Side-chain substitutions in a minibinder against NspV

The target is the bacterial type II restriction enzyme NspV.

Target sequence: MLVDIKVTSTKQPQSSCPFKSARQKIFGLGYSLIIFVYEKLDNSLNRTANLRMITTIFVSAERTADFQMTRGIRNILNNQGNKDDLIAFMLDKNLPVDEMEAANIADEILANPPVQGFLTISNALQWRLQYTRVIDLAGQEEGLIAIYREN

Starting binder sequence: NSPEFREFQELFAEVMIRNDGGEYSPEVRERVREVKRELREKMMRGLTPEDLREFIRQLREILNQ

Predicted complex (target, then binder):
């Protein structure tokens, strides 16, 4: 099983994405995540170990897809949408693909419908993974597991 | 939720924050990469108390650089 480990704060729960593939927004990153979530405590002495660990979560690989993209695609499929509907959706959402790549992805979607993803994957100049949703839903959704949670 | 696991979490988070912030030499960054790789492998199988003590030792050494 491929997994990557991330450390993030509660204030800005995000990180850079080292891979930039349009398919990742639909099918997931290709690996699972373990996310250590901390809160920085005020420390006027600039000490190095002044952190409060809030939670550690596991996100299964299939849940790492983009929430809005997968929700939209699943909605199209649930309404008996076809390949052309999927292509139009991807282009309308400004997925960085040409029509040929969109058509190939649409074929993959029809052959293997994606599950609901729970990351937010922004289209900024450098892709960023936003973890707010998976932190909030850990323990409440399949494939989002709270390994540790501060009570 | 052992005290050792919490100490490990705090040390690991601090090392990773410093590493991501560019504070470490290439040699130390390579050591951090190795710790991260070993952690990925062992977390999937479950961390033993001995694993935790060894990670804590290694992380303290890195932080003292």
């Amino acid at each position: 099983m491929l997994v990557d480990i991330k450390v993030t704060s509660t204030k800005q729960p995000q990180s850079s994405c080292p891979f930039k593939s349009a398919r990742q927004k639909i099918f997931g990153l290709g690996y699972s995540l373990i996310i250590f979530v901390y809160e920085k405590l005020d420390n006027s002495l600039n000490r190095t170990a002044n952190l409060r660990m809030i939670t550690t979560i596991f996100v299964s690989a299939e849940r790492t897809a983009d929430f809005q993209m997968t929700r939209g695609i699943r909605n199209i499929l649930n309404n008996q949408g076809n390949k052309d509907d999927l292509i139009a959706f991807m282009l309308d959402k400004n997925l960085p693909v040409d029509e040929m790549e969109a058509a190939n992805i649409a074929d993959e979607i029809l052959a293997n419908p994606p599950v609901q993803g729970f990351l937010t994957i922004s289209n900024a100049l450098q892709w960023r993974l936003q973890y707010t949703r998976v932190i909030d839903l850990a323990g409440q959704e399949e494939g989002l597991i709270a390994i540790y949670r501060e009570n | 939720n052992s005290p050792e696991f919490r100490e490990f979490q705090e040390l690991f988070a601090e090392v990773m924050i410093r590493n991501d912030g560019g504070e470490y030499s290439p040699e130390v960054r390579e050591r951090v990469r190795e710790v991260k790789r070993e952690l990925r492998e062992k977390m999937m199988r479950g961390l033993t108390p001995e694993d935790l003590r060894e990670f804590i030792r290694q992380l303290r050494e890195i932080l003292n650089q």

All structures and binding outcomes described here are computed predictions, not experimental measurements.

Problem 1. What happens when the binder takes E10Q in its first helix and R40Q in its second?

Solution. The pair is expected to enhance affinity. E10 only grazed target L51 and M53, whereas Q10 hydrogen bonds to the backbone of target T48 and L51. Q40 keeps the arginine's packing against target V3 and I5, adding hydrogen bonds to D4 and the V3 backbone. Neutral amides, which both donate and accept hydrogen bonds, seem to suit these sites, though the credit cannot be divided. Both substitutions enter the parent sequence, the design on which the next variant is built.

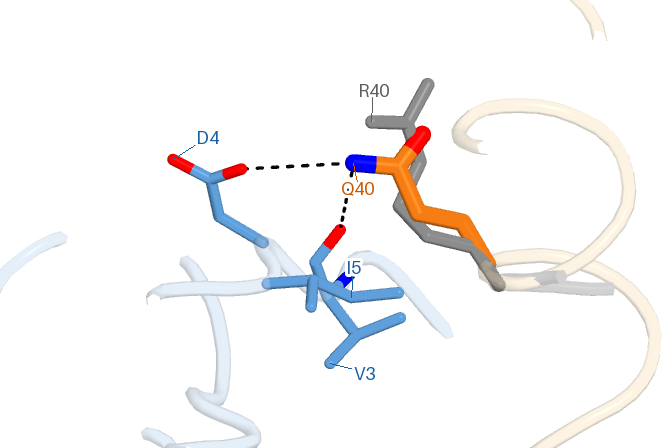
Binder R40Q beside target V3, D4 and I5, with the old side chain gray, the new one orange and target residues blue. In every panel, a dashed line is a polar contact in that particular model; the text follows the consensus of the predictions, so the two can differ.

Problem 2. How does the binder fare with N1W at its amino terminus and R18Q in the first helix?

Solution. This variant is predicted to destabilize the complex. W1 retains the asparagine's contact with target Y148 and also reaches I147, while Q18 gives up the arginine's faint contacts with target N46 and R47. These small changes do not explain the loss, and the parent sequence stays.

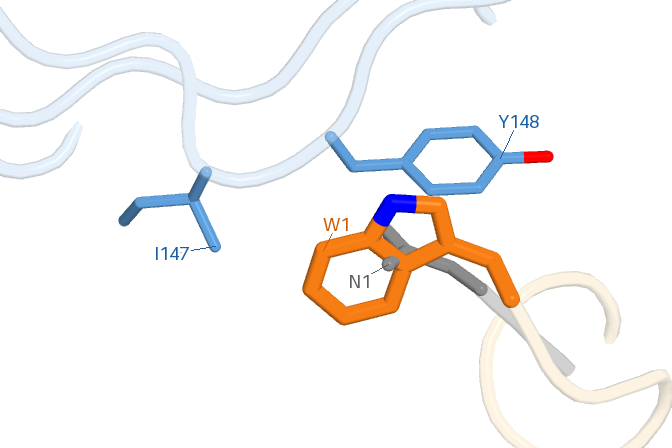
Binder N1W with target I147 and Y148.

Problem 3. What does Q9M, in the binder's first helix, do?

Solution. Q9M is predicted to stabilize the complex. Glutamine lay against target F36, M53 and Y148 and hydrogen bonded to T56. Methionine keeps the packing without that bond, and binder R6 loses its contact with target Y148. A flexible, nonpolar chain probably suits these greasy neighbors better than an amide that must shed water to sit among them. M9 is carried forward.

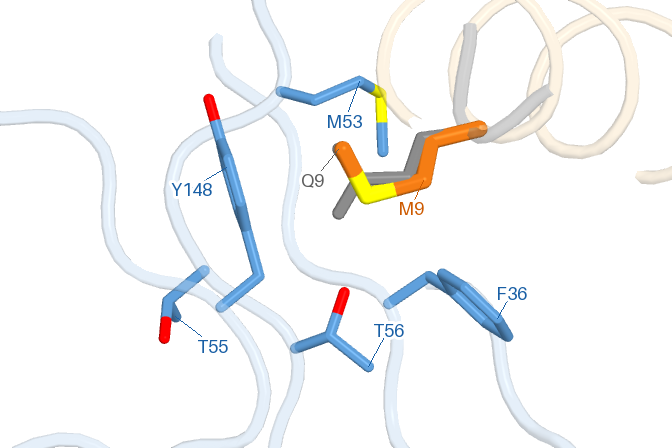
Binder Q9M among target F36, M53, T55, T56 and Y148.

Problem 4. What follows from N1S at the binder's terminus together with Q40R in the second helix?

Solution. Together they are expected to reduce affinity sharply. S1 touches target Y148 as N1 did. R40 still rests on target V3 and I5 and forms a salt bridge with D4, but the glutamine's hydrogen bond to the V3 backbone disappears. The charge pair may be a poor trade for that bond, although N1S could contribute. Neither substitution is kept.

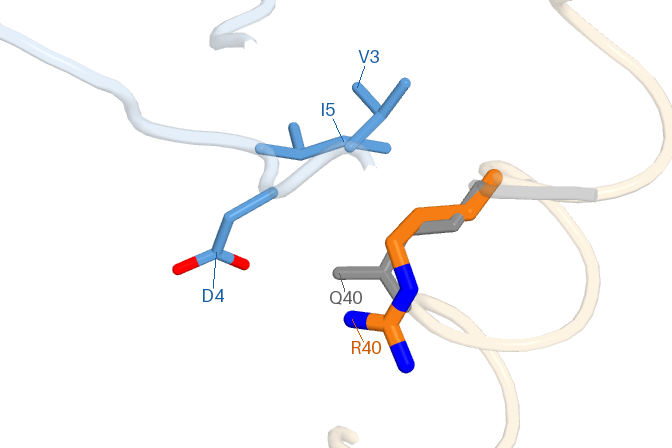
Binder Q40R next to target V3, D4 and I5.

Problem 5. What is the effect of F8Y in the binder's first helix?

Solution. The prediction is a strongly destabilized complex. F8 sat against the ring of target F36, but the tyrosine variant cannot be placed reliably, so its contacts are unknown. The only addition is a hydroxyl, which may crowd the site or lack a polar partner. The parent sequence retains F8.

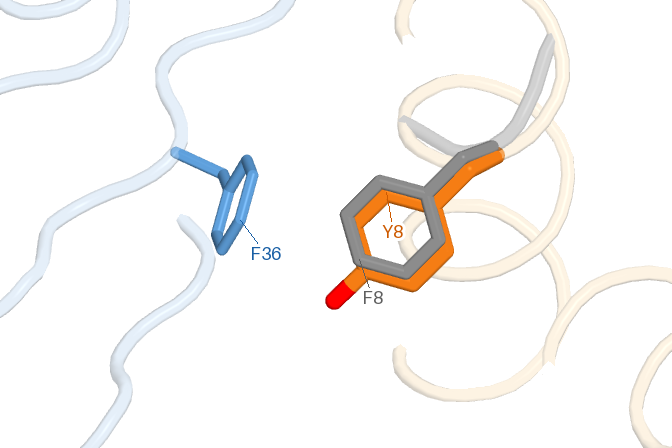
Binder F8Y near target F36.

Problem 6. How does K36L, in the binder's second helix, affect the interaction?

Solution. K36L is expected to reduce affinity greatly. Lysine paired its charge with target D4 while lying along target I5. No dependable binding arrangement emerges with leucine, which offers hydrocarbon but cannot form a salt bridge. That suggests the charged tip matters, and K36 stays.

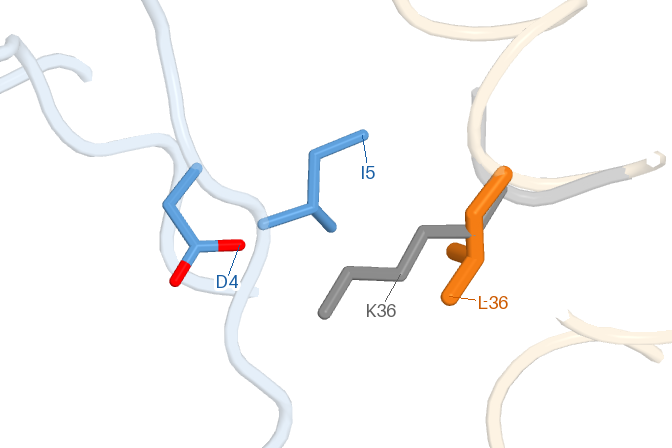
Binder K36L with target D4 and I5, the variant overlaid on the earlier design's pose.

Problem 7. What if each binder helix receives a tryptophan, through F12W and M43W?

Solution. A large drop in affinity is predicted. F12 contacted target I5, V7 and F36, and W12 loses V7 from that set. W43 keeps the methionine's contact with target I34 and extends to I147, while binder R6 regains target Y148. The bulky rings may disturb a close fit despite the added contacts, but neither can be blamed individually. The variant is set aside.

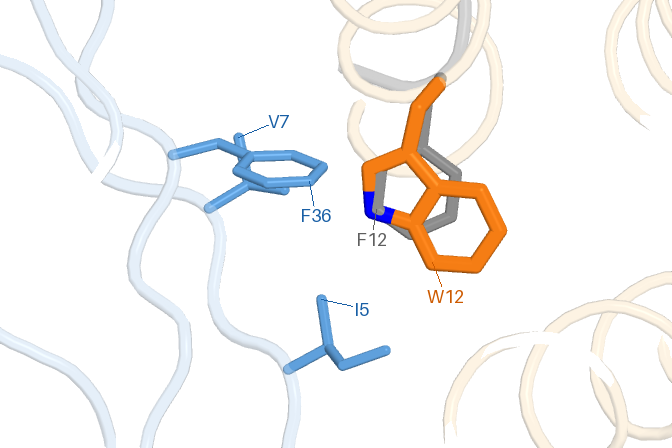
Binder F12W with target I5, V7 and F36.

Problem 8. What comes of pairing I17M in the binder's first helix with L39I in the second?

Solution. The pair is predicted to destabilize the complex severely. I17 nestled against target Y38 and L51, and L39 against target I5, whereas the variant's placement is uncertain. Both replacements are hydrophobic, so side-chain shape probably matters at one site or both. The parent sequence is unchanged.

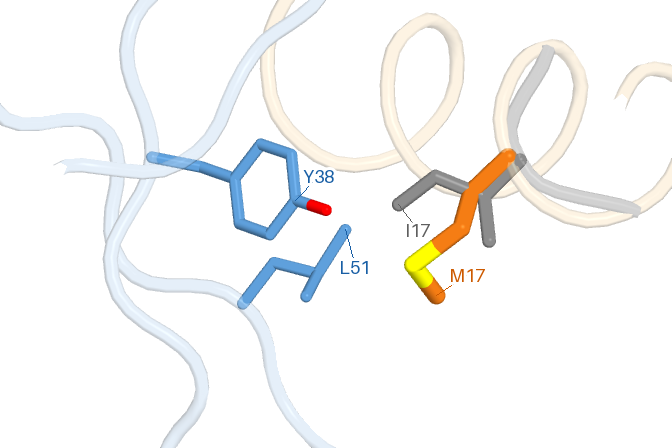
Binder I17M beside target Y38 and L51.

Problem 9. How do N1A at the binder's terminus and M16F in the first helix perform together?

Solution. Affinity is expected to fall steeply. In the parent sequence, N1 touches target Y148 and M16 touches target V7. The variant yields no trustworthy model of the interface. A rigid ring might not fit where methionine can bend, but the shortened terminal side chain is not ruled out. Both substitutions are dropped.

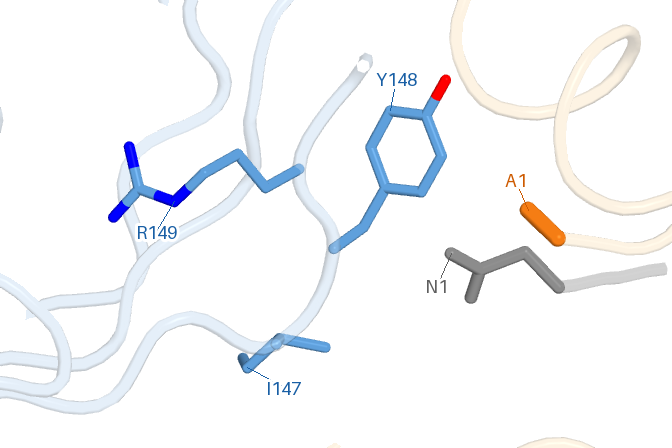
Binder N1A near target I147, Y148 and R149.

Problem 10. What results from placing arginine in both binder helices, with I17R and Q40R?

Solution. This combination is predicted to destabilize the complex greatly, and how it would bind is unclear. I17R brings a charge to the site that met target Y38 and L51. Q40R removes the amide that hydrogen bonded to target D4 and the V3 backbone, as in Problem 4. Either could account for the result, and neither is retained.

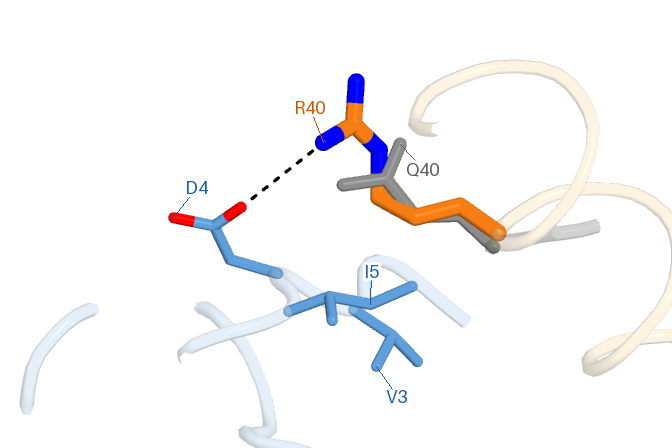
Binder Q40R with target V3, D4 and I5.

Problem 11. What does M9D do in the binder's first helix?

Solution. Aspartate is expected to reduce affinity drastically. Methionine fitted among target F36, M53 and Y148, but the variant has no well-defined position on the target. A short, charged side chain would probably leave that space unfilled and be costly to bury, consistent with the reasoning for Q9M. M9 remains.

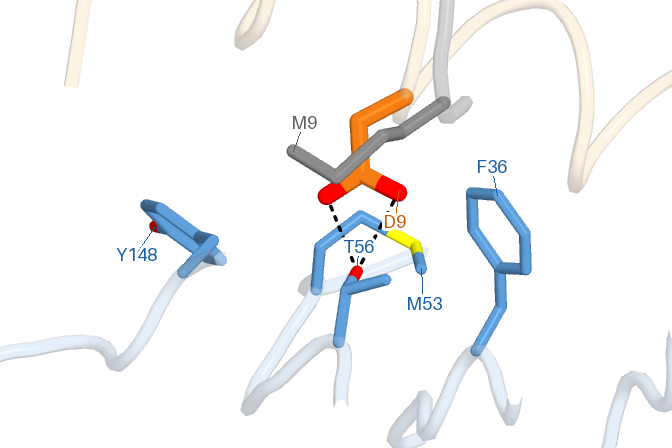
Binder M9D amid target F36, M53, T56 and Y148.

Problem 12. What is the outcome of F5L with M9T, a turn apart on the binder's first helix?

Solution. The complex is predicted to be much less stable. F5 and M9 both leaned on target Y148, with M9 also reaching F36 and M53. The new contacts cannot be read with confidence. Both replacements are smaller, so they may hollow out the same patch, though their separate effects are unknown. The parent sequence stands.

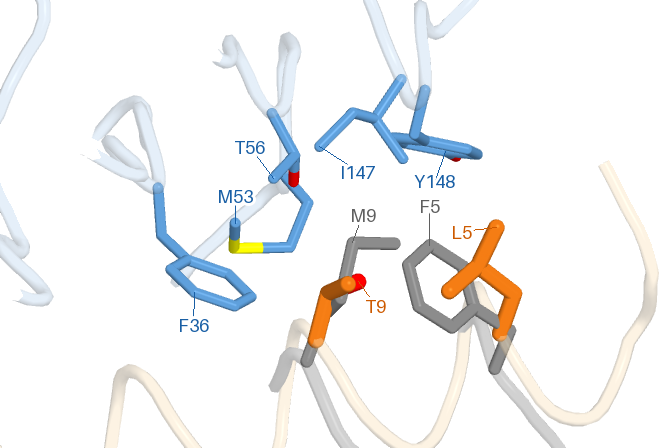
Binder M9T and F5L with target F36, M53, T56, I147 and Y148.

Problem 13. How does the binder respond to Q40Y in its second helix?

Solution. Q40Y is expected to reduce affinity by a wide margin. Glutamine combined packing on target V3 and I5 with hydrogen bonds to D4 and the V3 backbone, while the tyrosine variant finds no convincing fit. Like arginine, tyrosine is larger and probably cannot reproduce the amide's geometry. Since this substitution is made alone, it gives firmer evidence for Q40, which stays.

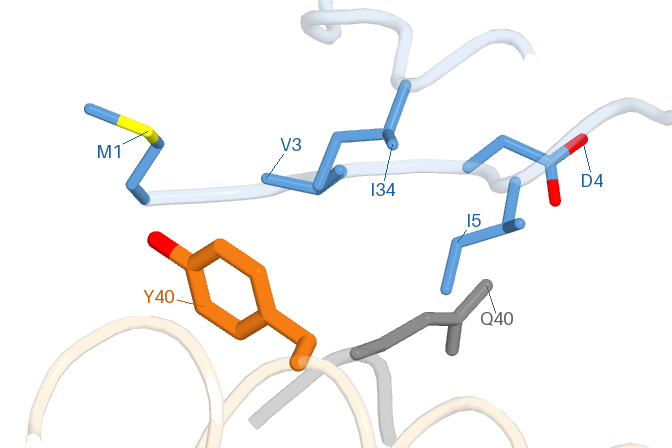
Binder Q40Y near target M1, V3, D4, I5 and I34.

Problem 14. What is the effect of F5Y in the binder's first helix?

Solution. F5Y is expected to enhance affinity greatly. The ring still rests on target Y148, and tyrosine adds a hydrogen bond to target T56, the partner that Q9M gave up. Binder R6 also forms a salt bridge with target E150. The contrast with F8Y suggests that an added hydroxyl pays off when a partner lies within reach. Y5 joins the parent sequence.

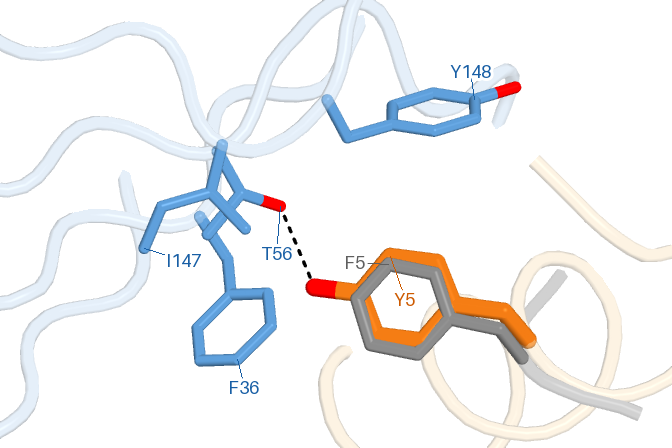
Binder F5Y with target F36, T56, I147 and Y148.

Problem 15. What happens with serine at the binder's terminus and in its first helix, through N1S and Q10S?

Solution. These substitutions are predicted to destabilize the complex. N1 touched target Y148, but S1 makes no lasting contact. In this parent sequence, Q10 hydrogen bonds to the backbone of target L51 and lies against M53, whereas S10 only brushes them. Serine seems too short to do the same work, and either site may contribute to the loss. Neither change is adopted.

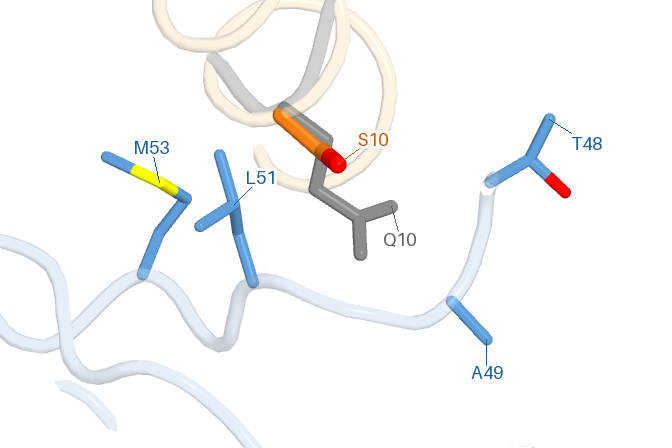
Binder Q10S near target T48, A49, L51 and M53.

Problem 16. How does I17F, in the binder's first helix, change the interaction?

Solution. A much less stable complex is predicted. Isoleucine sat snugly against target Y38 and L51, while phenylalanine loses L51 and merely skims target Y38 and K40. Binder K36 gains a hydrogen bond to the target I5 backbone, which does not compensate. The site appears to prefer a compact, branched side chain, in keeping with the variants containing I17M and I17R. I17 is retained.

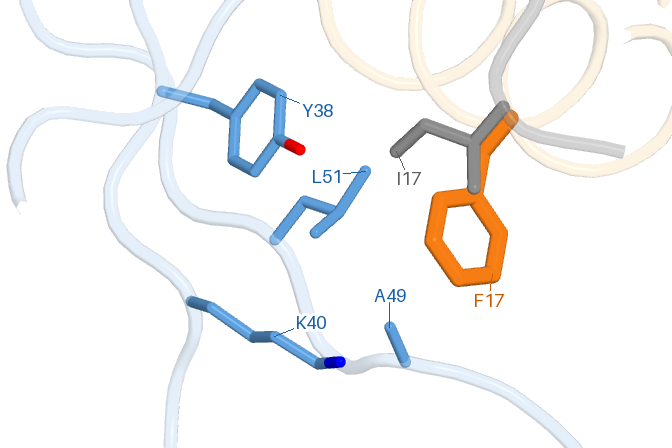
Binder I17F with target Y38, K40, A49 and L51.

Problem 17. What follows from M9V in the binder's first helix and K36N in its second?

Solution. The pair is expected to reduce affinity substantially, leaving the bound arrangement in doubt. Valine may lack methionine's reach toward target F36, M53 and Y148, and asparagine cannot replace lysine's salt bridge with target D4. Both readings agree with earlier variants, but the effects cannot be separated here. The parent sequence is kept.

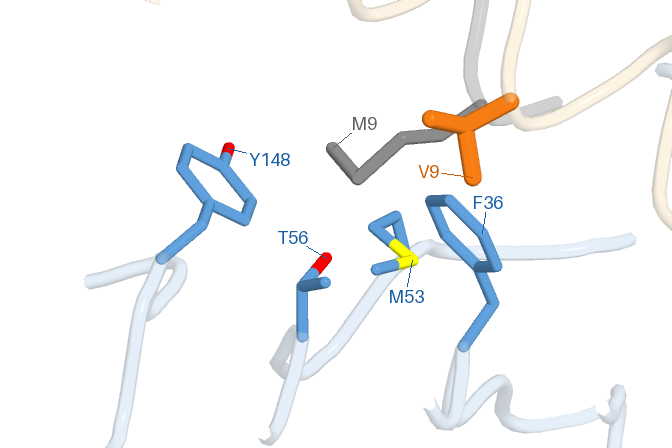
Binder M9V among target F36, M53, T56 and Y148.

The best design overall comes from Problem 14. It carries F5Y, Q9M, E10Q and R40Q and is predicted to bind far more strongly than the starting binder, with a confidently modelled interface.

Final binder sequence: NSPEYREFMQLFAEVMIRNDGGEYSPEVRERVREVKRELQEKMMRGLTPEDLREFIRQLREILNQ

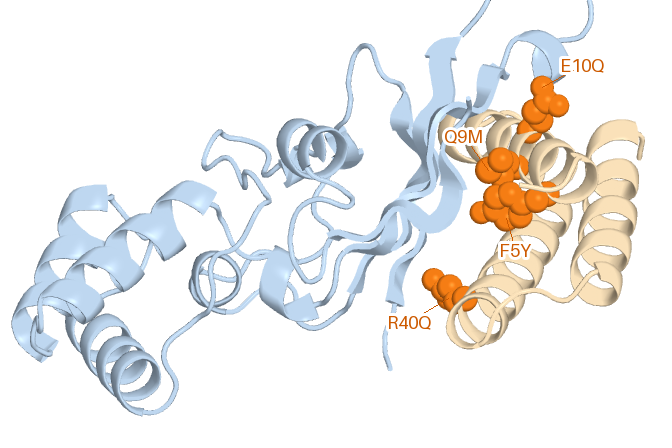
The whole final complex, with the target pale blue, the binder pale orange and side chains that differ from the start shown as orange spheres.

The predictions favor a binder that covers the target's hydrophobic strands with closely fitting side chains. Binder F8 and F12 meet target F36, and a long, nonpolar M9 lies among target F36, M53 and Y148. Binder F12, M16 and L39 cover target I5 and V7, compact I17 meets target Y38 and L51, and M43 and M44 contact target I34 and V3, respectively.

Around this core, the favored polar groups have specific partners. Binder Y5 reaches target T56, and glutamines at binder positions 10 and 40 bond to the target backbone at L51 and V3. Binder K36 pairs with target D4 and R6 with target E150. Binder E14 and E23 also pair with target R47 in the final model, though neither position was varied.

The predictions argue against a hydroxyl at binder position 8, a short or charged residue at 9, loss of the positive charge at 36, and aromatic rings at 17 or 40. Arginine at 40 and bulkier rings at 12, 16 and 43 also look unfavorable, with less certainty because those substitutions were made only in pairs.